Scientist: The target is a DUF6318 domain-containing protein from Aeromicrobium.

Target sequence: MRKVIAGVALLLTLSACGEDGTDTAPTAPASSEPAAVEQPSDPAEKPTRPEPEQTAEGAEAYTDYVIRMLAYTLATPDRESILDEARGECAPCATVAQTGMGLGDEVYAYSGPLTIDIEDAEVTDDTATVRASFRAPSAQILDPQTNVVSGEFPAESSEFDYHLQWVDGSWKVRTWTLPGQAP

Starting binder: SRREEKREILRELFRNVREWAPESLRDKVSEDPDDPDSDVVVRYFLEILPFRYAIVEVFERLLEELQ

Here is the predicted structure of the unmutated complex.
């Protein structure tokens, strides 16, 4: 028999070293920066609308939220939560909302989490263009009460420019296009 | 009824795609779900959305049920 030597994890129990201040090395920085971890990983959990900010960062956070809300509309029976975007002069948002209604009692059940990558955001006056990539795993159309499957679909990926307008203190998505296309 | 509800959903899909389409192409998208020339254009636009598999599948199911 051969023995494998396992490393021992050392627990650092240093107290706050303000009292040792002049002699103590600086404390390590906080843990790694979260990406978009404030949103749920499960596409069937309702995303949280971000605090509105008229900045590139705020436009990015809102676009991530919109993509998750669109997936959520398809993945659950809740067809009401997307209506703020669907009635806000966003024809493709309304198309997704109507797709959800067209599923009736069925849902588009993803096999795992989405991957959203916000690649660029440009804010000009009251508008923004946000380029984002979207990857979704395979999915099934199914009745969530019976688990009867009526369709199976492959994973997908795409990249779009999302066109936003700042209205009454918040971002509103108006449309999305293929990258580089005007609205 | 269920058939009329699905027909209204399909009308809304045509209307939303027509509103989304570039102005130069809007005349090619009828809001009438019985107009066969419109579904090719609508399908094209539906395929450039995220979630295109769900959207196209539901569109095709609605068309088949009403035909």
């Amino acid at each position: 028999m051969r023995k494998v030597i396992a490393g021992v994890a050392l627990l650092l129990t240093l107290s706050a070293c303000g009292e040792d201040g002049t002699d103590t090395a600086p404390t390590a920085p906080a843990s790694s920066e979260p990406a978009a971890v404030e949103q749920p990983s499960d596409p069937a959990e309702k995303p949280t609308r971000p605090e509105p900010e008229q900045t590139a960062e705020g436009a990015e956070a809102y676009t991530d939220y919109v993509i998750r809300m669109l997936a959520y509309t398809l993945a659950t029976p809740d067809r009401e939560s997307i209506l703020d975007e669907a009635r806000g002069e966003c024809a493709p948002c309304a198309t997704v909302a109507q797709t959800g209604m067209g599923l009736g009692d069925e849902v588009y059940a993803y096999s795992g989490p989405l991957t959203i990558d916000i690649e660029d955001a440009e804010v000009t006056d009251d508008t923004a263009t946000v380029r984002a990539s979207f990857r979704a795993p395979s999915a099934q159309i199914l009745d969530p009460q019976t688990n009867v499957v009526s369709g199976e679909f492959p994973a997908e990926s795409s990249e779009f420019d999302y066109h936003l307008q700042w209205v009454d203190g918040s971002w509103k998505v108006r449309t999305w296009t293929l990258p580089g296309q005007a609205p | 009824s269920r058939r009329e509800e699905k027909r209204e959903i399909l009308r809304e899909l045509f209307r939303n795609v027509r509103e989304w389409a570039p102005e130069s192409l809007r005349d090619k998208v009828s809001e009438d779900p019985d107009d066969p020339d419109s579904d090719v254009v609508v399908r094209y636009f539906l395929e450039i959305l995220p979630f295109r598999y769900a959207i196209v599948e539901v569109f095709e199911r609605l068309l088949e049920e009403l035909q």

Colleague: The structures and binding effects, however plausible, are computed rather than measured.

Scientist: The first trial changes binder V to H at position 17, P to D at 50 and I to D at 55. V17 grazes target T95, P50 rests on F160 and W176, and I55 on T99. What happens to binding?

Colleague: Predicted binding falls sharply, and no reliable pose emerges. Two charges replacing nonpolar contacts could be costly, though the three mutations can't be separated.

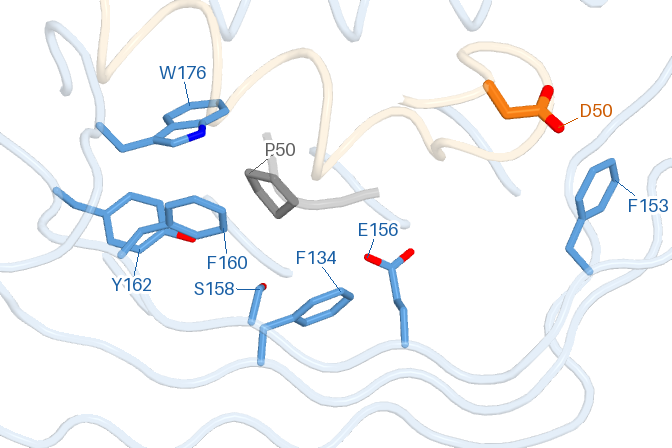
P to D at 50 near target F160 and W176, overlaid on the parent's pose, with the old side chain gray, the new orange and target residues blue. Only one of the repeated predictions is pictured each time, with dashes for its possible hydrogen bonds; the description keeps to bonds found in a majority of the models.

Scientist: Take L to I at 46, E to Y at 57 and R to Y at 61. L46 brushes target T95, and E57 lies against I141 and F153. R61 forms a salt bridge with target E106, touches I141 and hydrogen-bonds to S150. Which is predicted to bind more tightly, variant or parent?

Colleague: The parent, by a wide predicted margin. Y57 keeps its neighbors, but I46 and Y61 make no lasting contact. Losing arginine's charge pairing is a plausible cause.

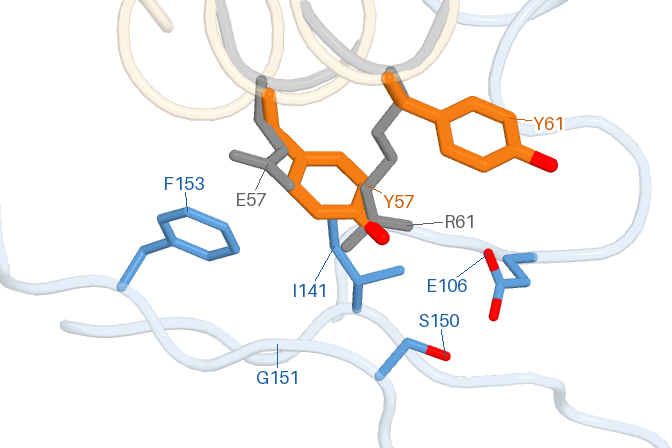
Tyrosines at 57 and 61, with target E106, I141, S150 and F153.

Scientist: Would L to M at 13 and N to S at 16 strengthen the modelled grip? In the binder's first helix, L13 touches target T95 and Q98, and N16 touches A94.

Colleague: Yes, predicted binding improves, and this becomes the parent. M13 keeps only Q98, while S16 touches A94 and T95 and hydrogen-bonds to T95. A small hydroxyl may suit this close approach to the target's helix, though either mutation could be responsible.

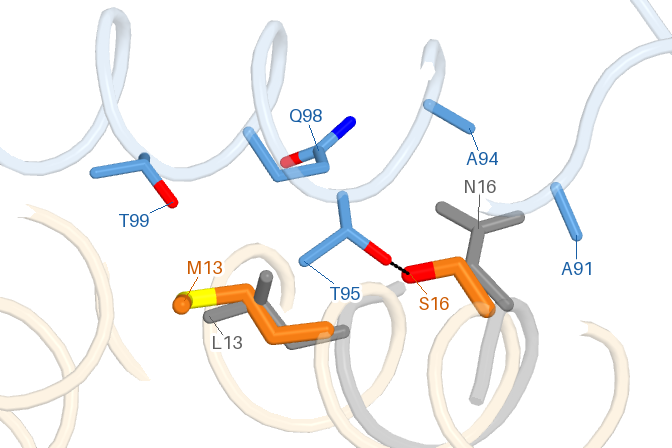
N to S at 16 and L to M at 13, with target A94, T95 and Q98.

Scientist: Are E to G at 12 and E to K at 57 tolerated? E12 sits against target Q98, and E57 against I141 and F153.

Colleague: Yes, with predicted affinity about unchanged, so the parent stays. G12 hardly reaches Q98, and binder R52 loses a backbone hydrogen bond to target E156. K57 keeps both contacts, suggesting its carbon chain matters more than its charge.

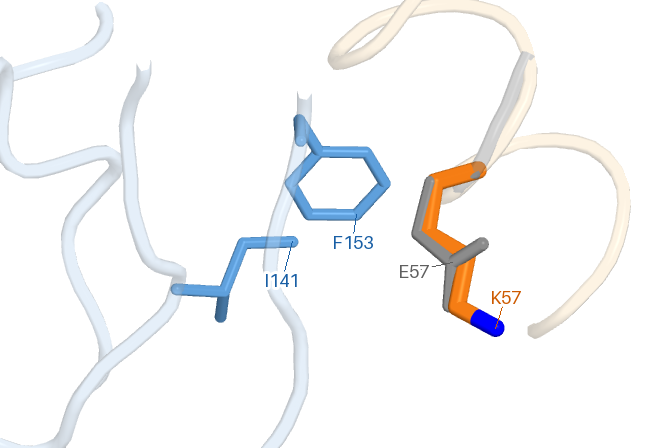
E to K at 57, beside target I141 and F153.

Scientist: How is binding affected by W to S at 20 and Y to K at 53? W20 contacts target P92, T95 and W176, hydrogen-bonding to the W176 backbone. Y53 lies on F153, P154 and E156.

Colleague: Hardly at all in the prediction, and the parent stays. S20 only skims target A91 and P92, and K53 keeps just E156. The contacts don't explain why shedding two rings costs so little.

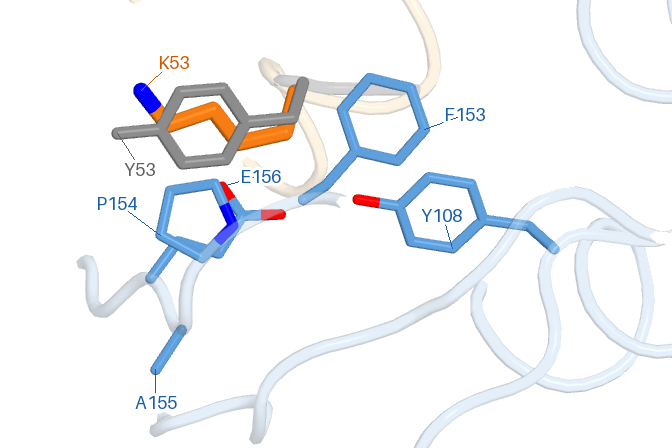
Y to K at 53, near target F153, P154 and E156.

Scientist: Should I prioritize S to V at 16 with R to Q at 61? S16 hydrogen-bonds to target T95, and R61 pairs with E106.

Colleague: No, predicted binding drops steeply, with no dependable pose. Valine lacks the hydroxyl and glutamine the charge, so two separate anchors may go at once.

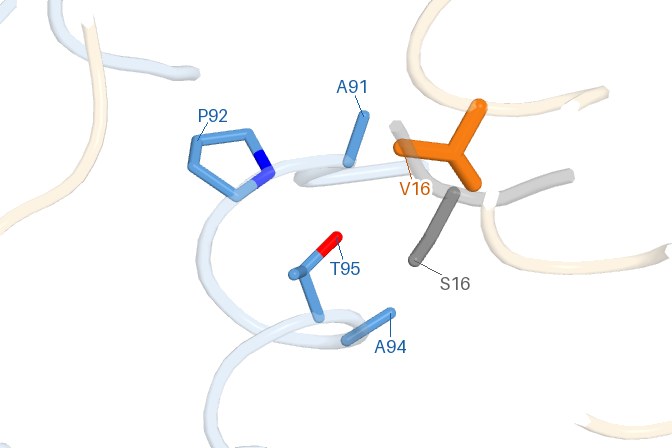
S to V at 16, near target A94 and T95.

Scientist: What happens with I to P at 9, I to L at 48 and R to A at 61? I9 covers target Q98, M101 and G102, I48 grazes F160, and R61 holds E106 and S150.

Colleague: Binding is expected to fall greatly. P9 loses Q98, L48 makes only glancing contacts, and A61 has no stable partner. Proline may also distort the binder's first helix.

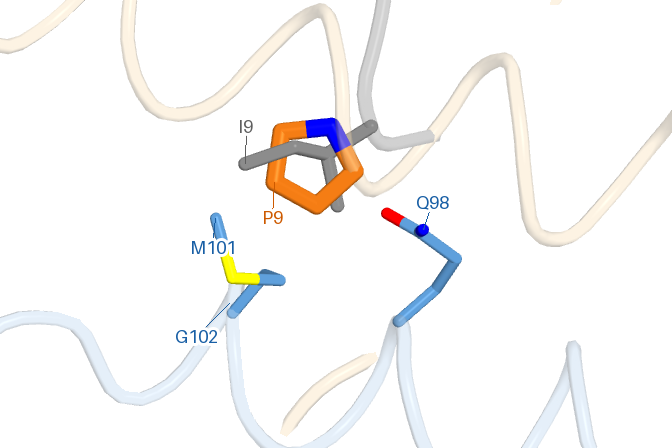
I to P at 9, with target Q98, M101 and G102.

Scientist: Compare the parent with W to I at 20 plus P to Y at 50. Both original residues touch target W176, with P50 also against F160.

Colleague: The parent is predicted to bind better. I20 makes only light contacts, Y50 keeps W176 but loses F160, and binder S16 loses its bond to target T95. Since an earlier variant tolerated losing W20, I suspect the binder's loop prefers compact, rigid proline.

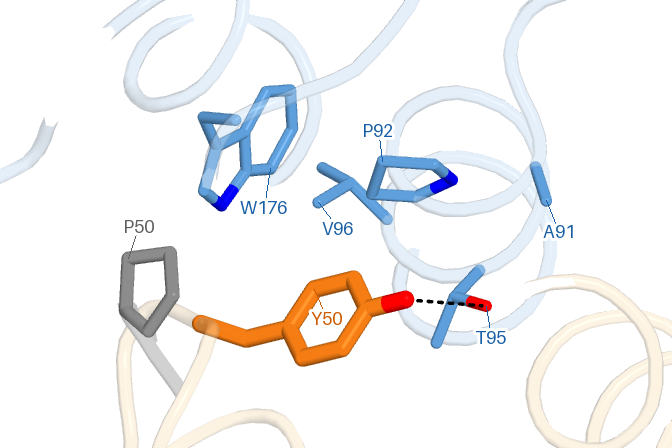
P to Y at 50 near target W176, with the old binder overlaid on the new pose.

Scientist: Would I to Q at 9, M to L at 13 and I to V at 55 tighten predicted binding? I9 meets target Q98, M101 and G102, M13 meets Q98, and I55 meets T95 and T99.

Colleague: No, the modelled grip is far weaker. Q9 only brushes its neighbors, L13 shifts to T95, and V55 keeps just T99. Binder F51 also loses its backbone bond to target E156. Thinner nonpolar packing along the target's helix may be the cause.

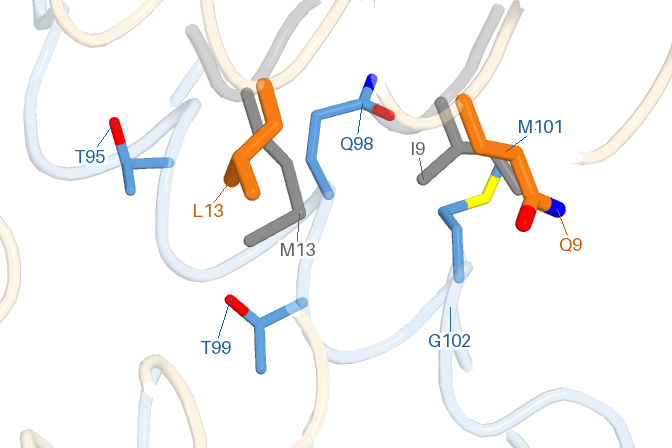
I to Q at 9 and M to L at 13, along target T95, Q98, M101 and G102.

Scientist: Are I to L at 48, E to Q at 57 and R to L at 61 tolerated? I48 skims target F160, E57 touches I141 and F153, and R61 bridges to E106.

Colleague: No, much predicted affinity is lost. L48 gains a backbone hydrogen bond to target W176 and touches L178, and Q57 keeps its contacts. L61 holds nothing steadily, which again points to the missing arginine.

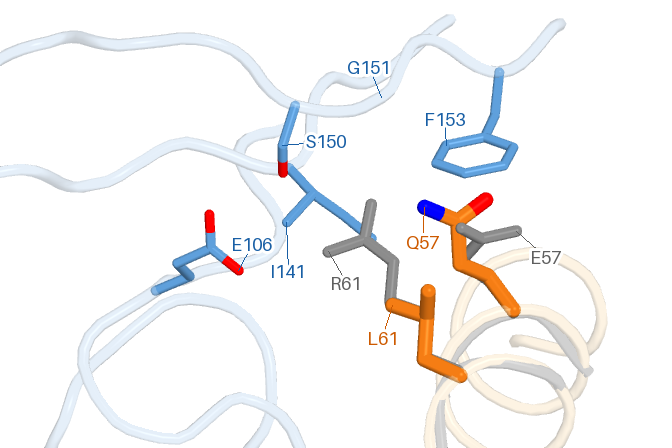
E to Q at 57 and R to L at 61, with target E106, I141, S150 and F153.

Scientist: How do E to Q at 12, P to F at 50 and Y to R at 53 affect binding? E12 touches target Q98, P50 touches F160 and W176, and Y53 touches F153, P154 and E156.

Colleague: Negatively, as modelled. Q12 and R53 keep their neighbors and add backbone hydrogen bonds, but the pose shifts. F50 moves to target T177, and binder F51 leaves target L70, A71 and L74. A bulky ring at 50 may unseat the loop.

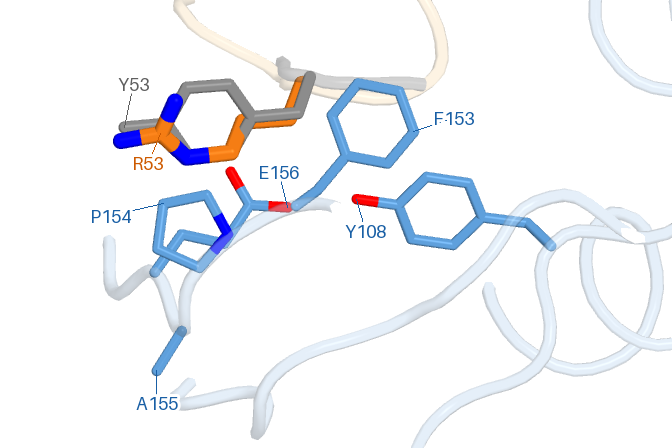
Y to R at 53, beside target F153, P154 and E156.

Scientist: Is E to Q at 12 with E to L at 57 worth prioritizing? The glutamates contact target Q98 and the I141/F153 pair, respectively.

Colleague: No, predicted binding falls. L57 keeps both contacts, and binder Q12, M13 and S16 gain hydrogen bonds to target Q98, while R61 slips off target I141. These changes don't clearly explain the decline.

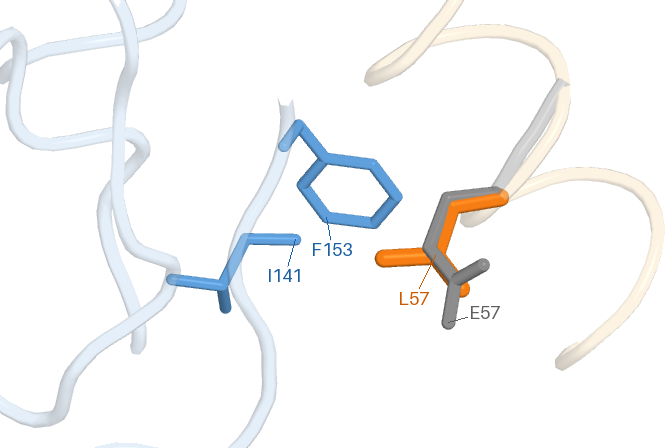
E to L at 57, against target I141 and F153.

Scientist: What happens with W to Y at 20, Y to N at 53 and R to I at 61? W20 reaches target P92, T95 and W176, Y53 covers F153, P154 and E156, and R61 binds E106 and S150.

Colleague: Binding is expected to go down. Y20 rests on target A91 and P92, N53 hydrogen-bonds to E156, and I61 finds no lasting partner. Binder F51 and A54 gain contacts, apparently too little to offset losing the salt bridge and S16's bond to target T95.

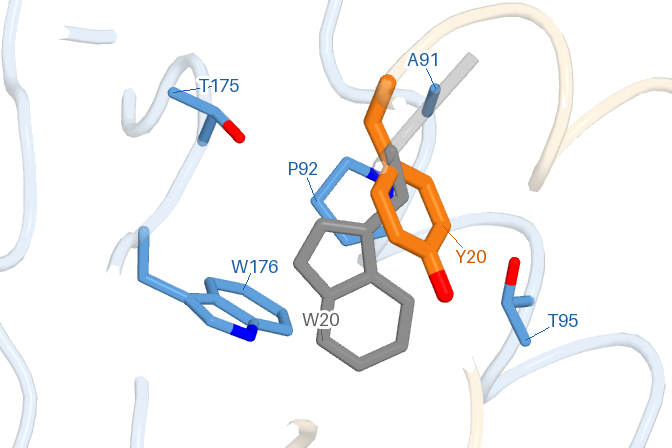
W to Y at 20, near target A91, P92 and W176.

Scientist: Which is predicted to bind better, the parent or E to W at 19 with R to Y at 52? E19 grazes target A91, and R52 makes hydrogen bonds involving the backbone to E156 and S157.

Colleague: The parent, by far, in the prediction. W19 settles on A91, Y52 keeps only the E156 bond, and binder W20 swaps its hydrogen bond from target W176 to T95. The added bulk may fit poorly, but the contacts leave so large a drop unexplained.

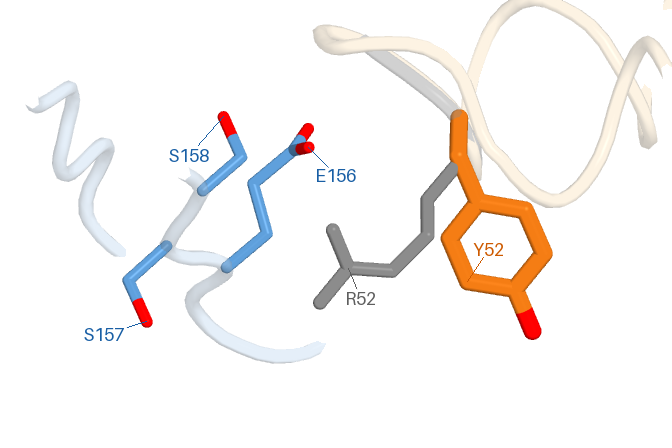
R to Y at 52, with target E156, S157 and S158.

Scientist: Would F to W at 51, R to N at 52 and R to Q at 61 strengthen the modelled grip? F51 nestles among target L70, A71, L74 and F134, with a backbone bond to E156. R52 bonds to E156 and S157, and R61 to E106 and S150.

Colleague: No, predicted binding weakens greatly. W51 loses A71 and the backbone bond, N52 merely brushes E156, and Q61 has no steady contact. Tryptophan may be oversized for the pocket, though losing R61 could suffice.

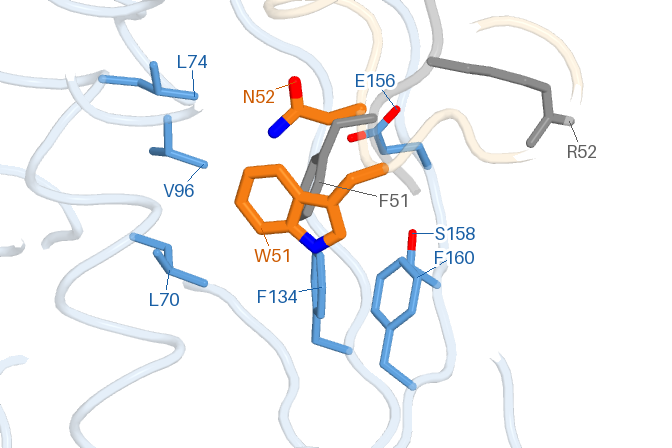
F to W at 51 and R to N at 52 near target L70, L74, F134 and E156, with the old binder overlaid on the new pose.

Scientist: Are L to Q at 49, R to S at 52 and A to V at 54 tolerated? L49 skims target E156 and F160, R52 bonds to E156 and S157, and A54 touches Y108.

Colleague: Yes, predicted affinity even improves, making this the parent. Q49 hydrogen-bonds to target W176, and V54 reaches L74 and L103 as well as Y108, probably filling spare hydrophobic space. S52 hardly touches E156, so R52's bonds look dispensable. No single mutation can take the credit.

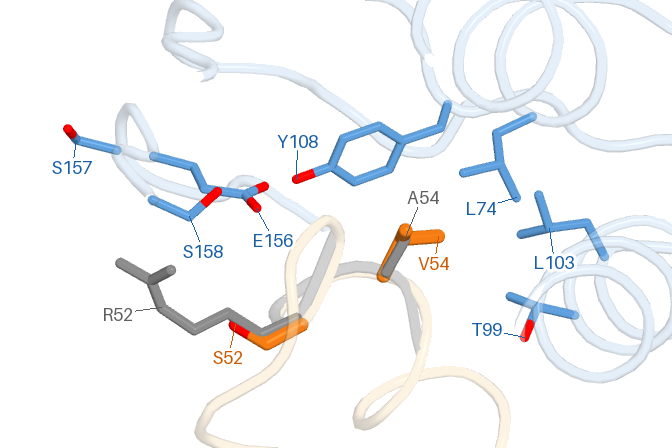
A to V at 54 and R to S at 52, with target L74, L103, Y108 and E156.

Scientist: Which design is best overall?

Colleague: That one, carrying M13, S16, Q49, S52 and V54. It has a confidently modelled interface and is predicted to bind far better than the start.

Final binder: SRREEKREILREMFRSVREWAPESLRDKVSEDPDDPDSDVVVRYFLEIQPFSYVIVEVFERLLEELQ

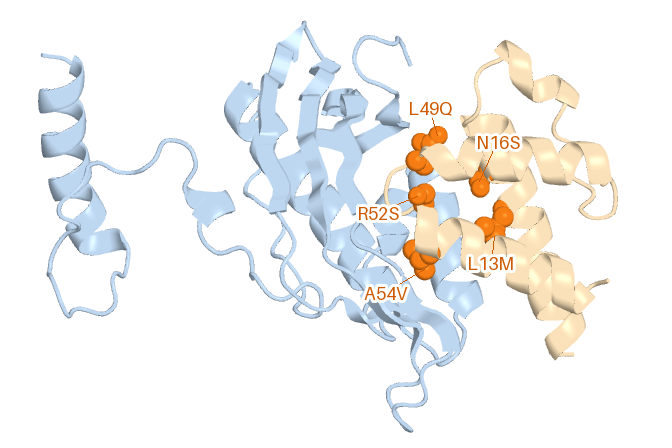
The final complex, with the target pale blue, the binder pale orange and side chains that differ from the start as orange spheres.

Scientist: So what does this target want from a binder?

Colleague: The predictions favor a nonpolar core: binder P50 against target F160 and W176, F51 among L70, A71, L74 and F134, and V54 against L74, L103 and Y108. Along the target's helix, they favor binder I9, I55 and V58 for packing, with M13 beside target Q98 and a small hydroxyl at 16 bonding to T95. They also favor glutamine at 49 for target W176, and arginine at 61 for target E106 and S150. Every variant lacking R61 fares worse, although none changes it alone.

Binder positions 12, 20, 53 and 57 accept some substitutions. The predictions argue against acidic residues at 50 and 55, aromatic rings at 50, extra bulk at 51, and proline or glutamine at 9, though each of these lessons comes from combined mutations.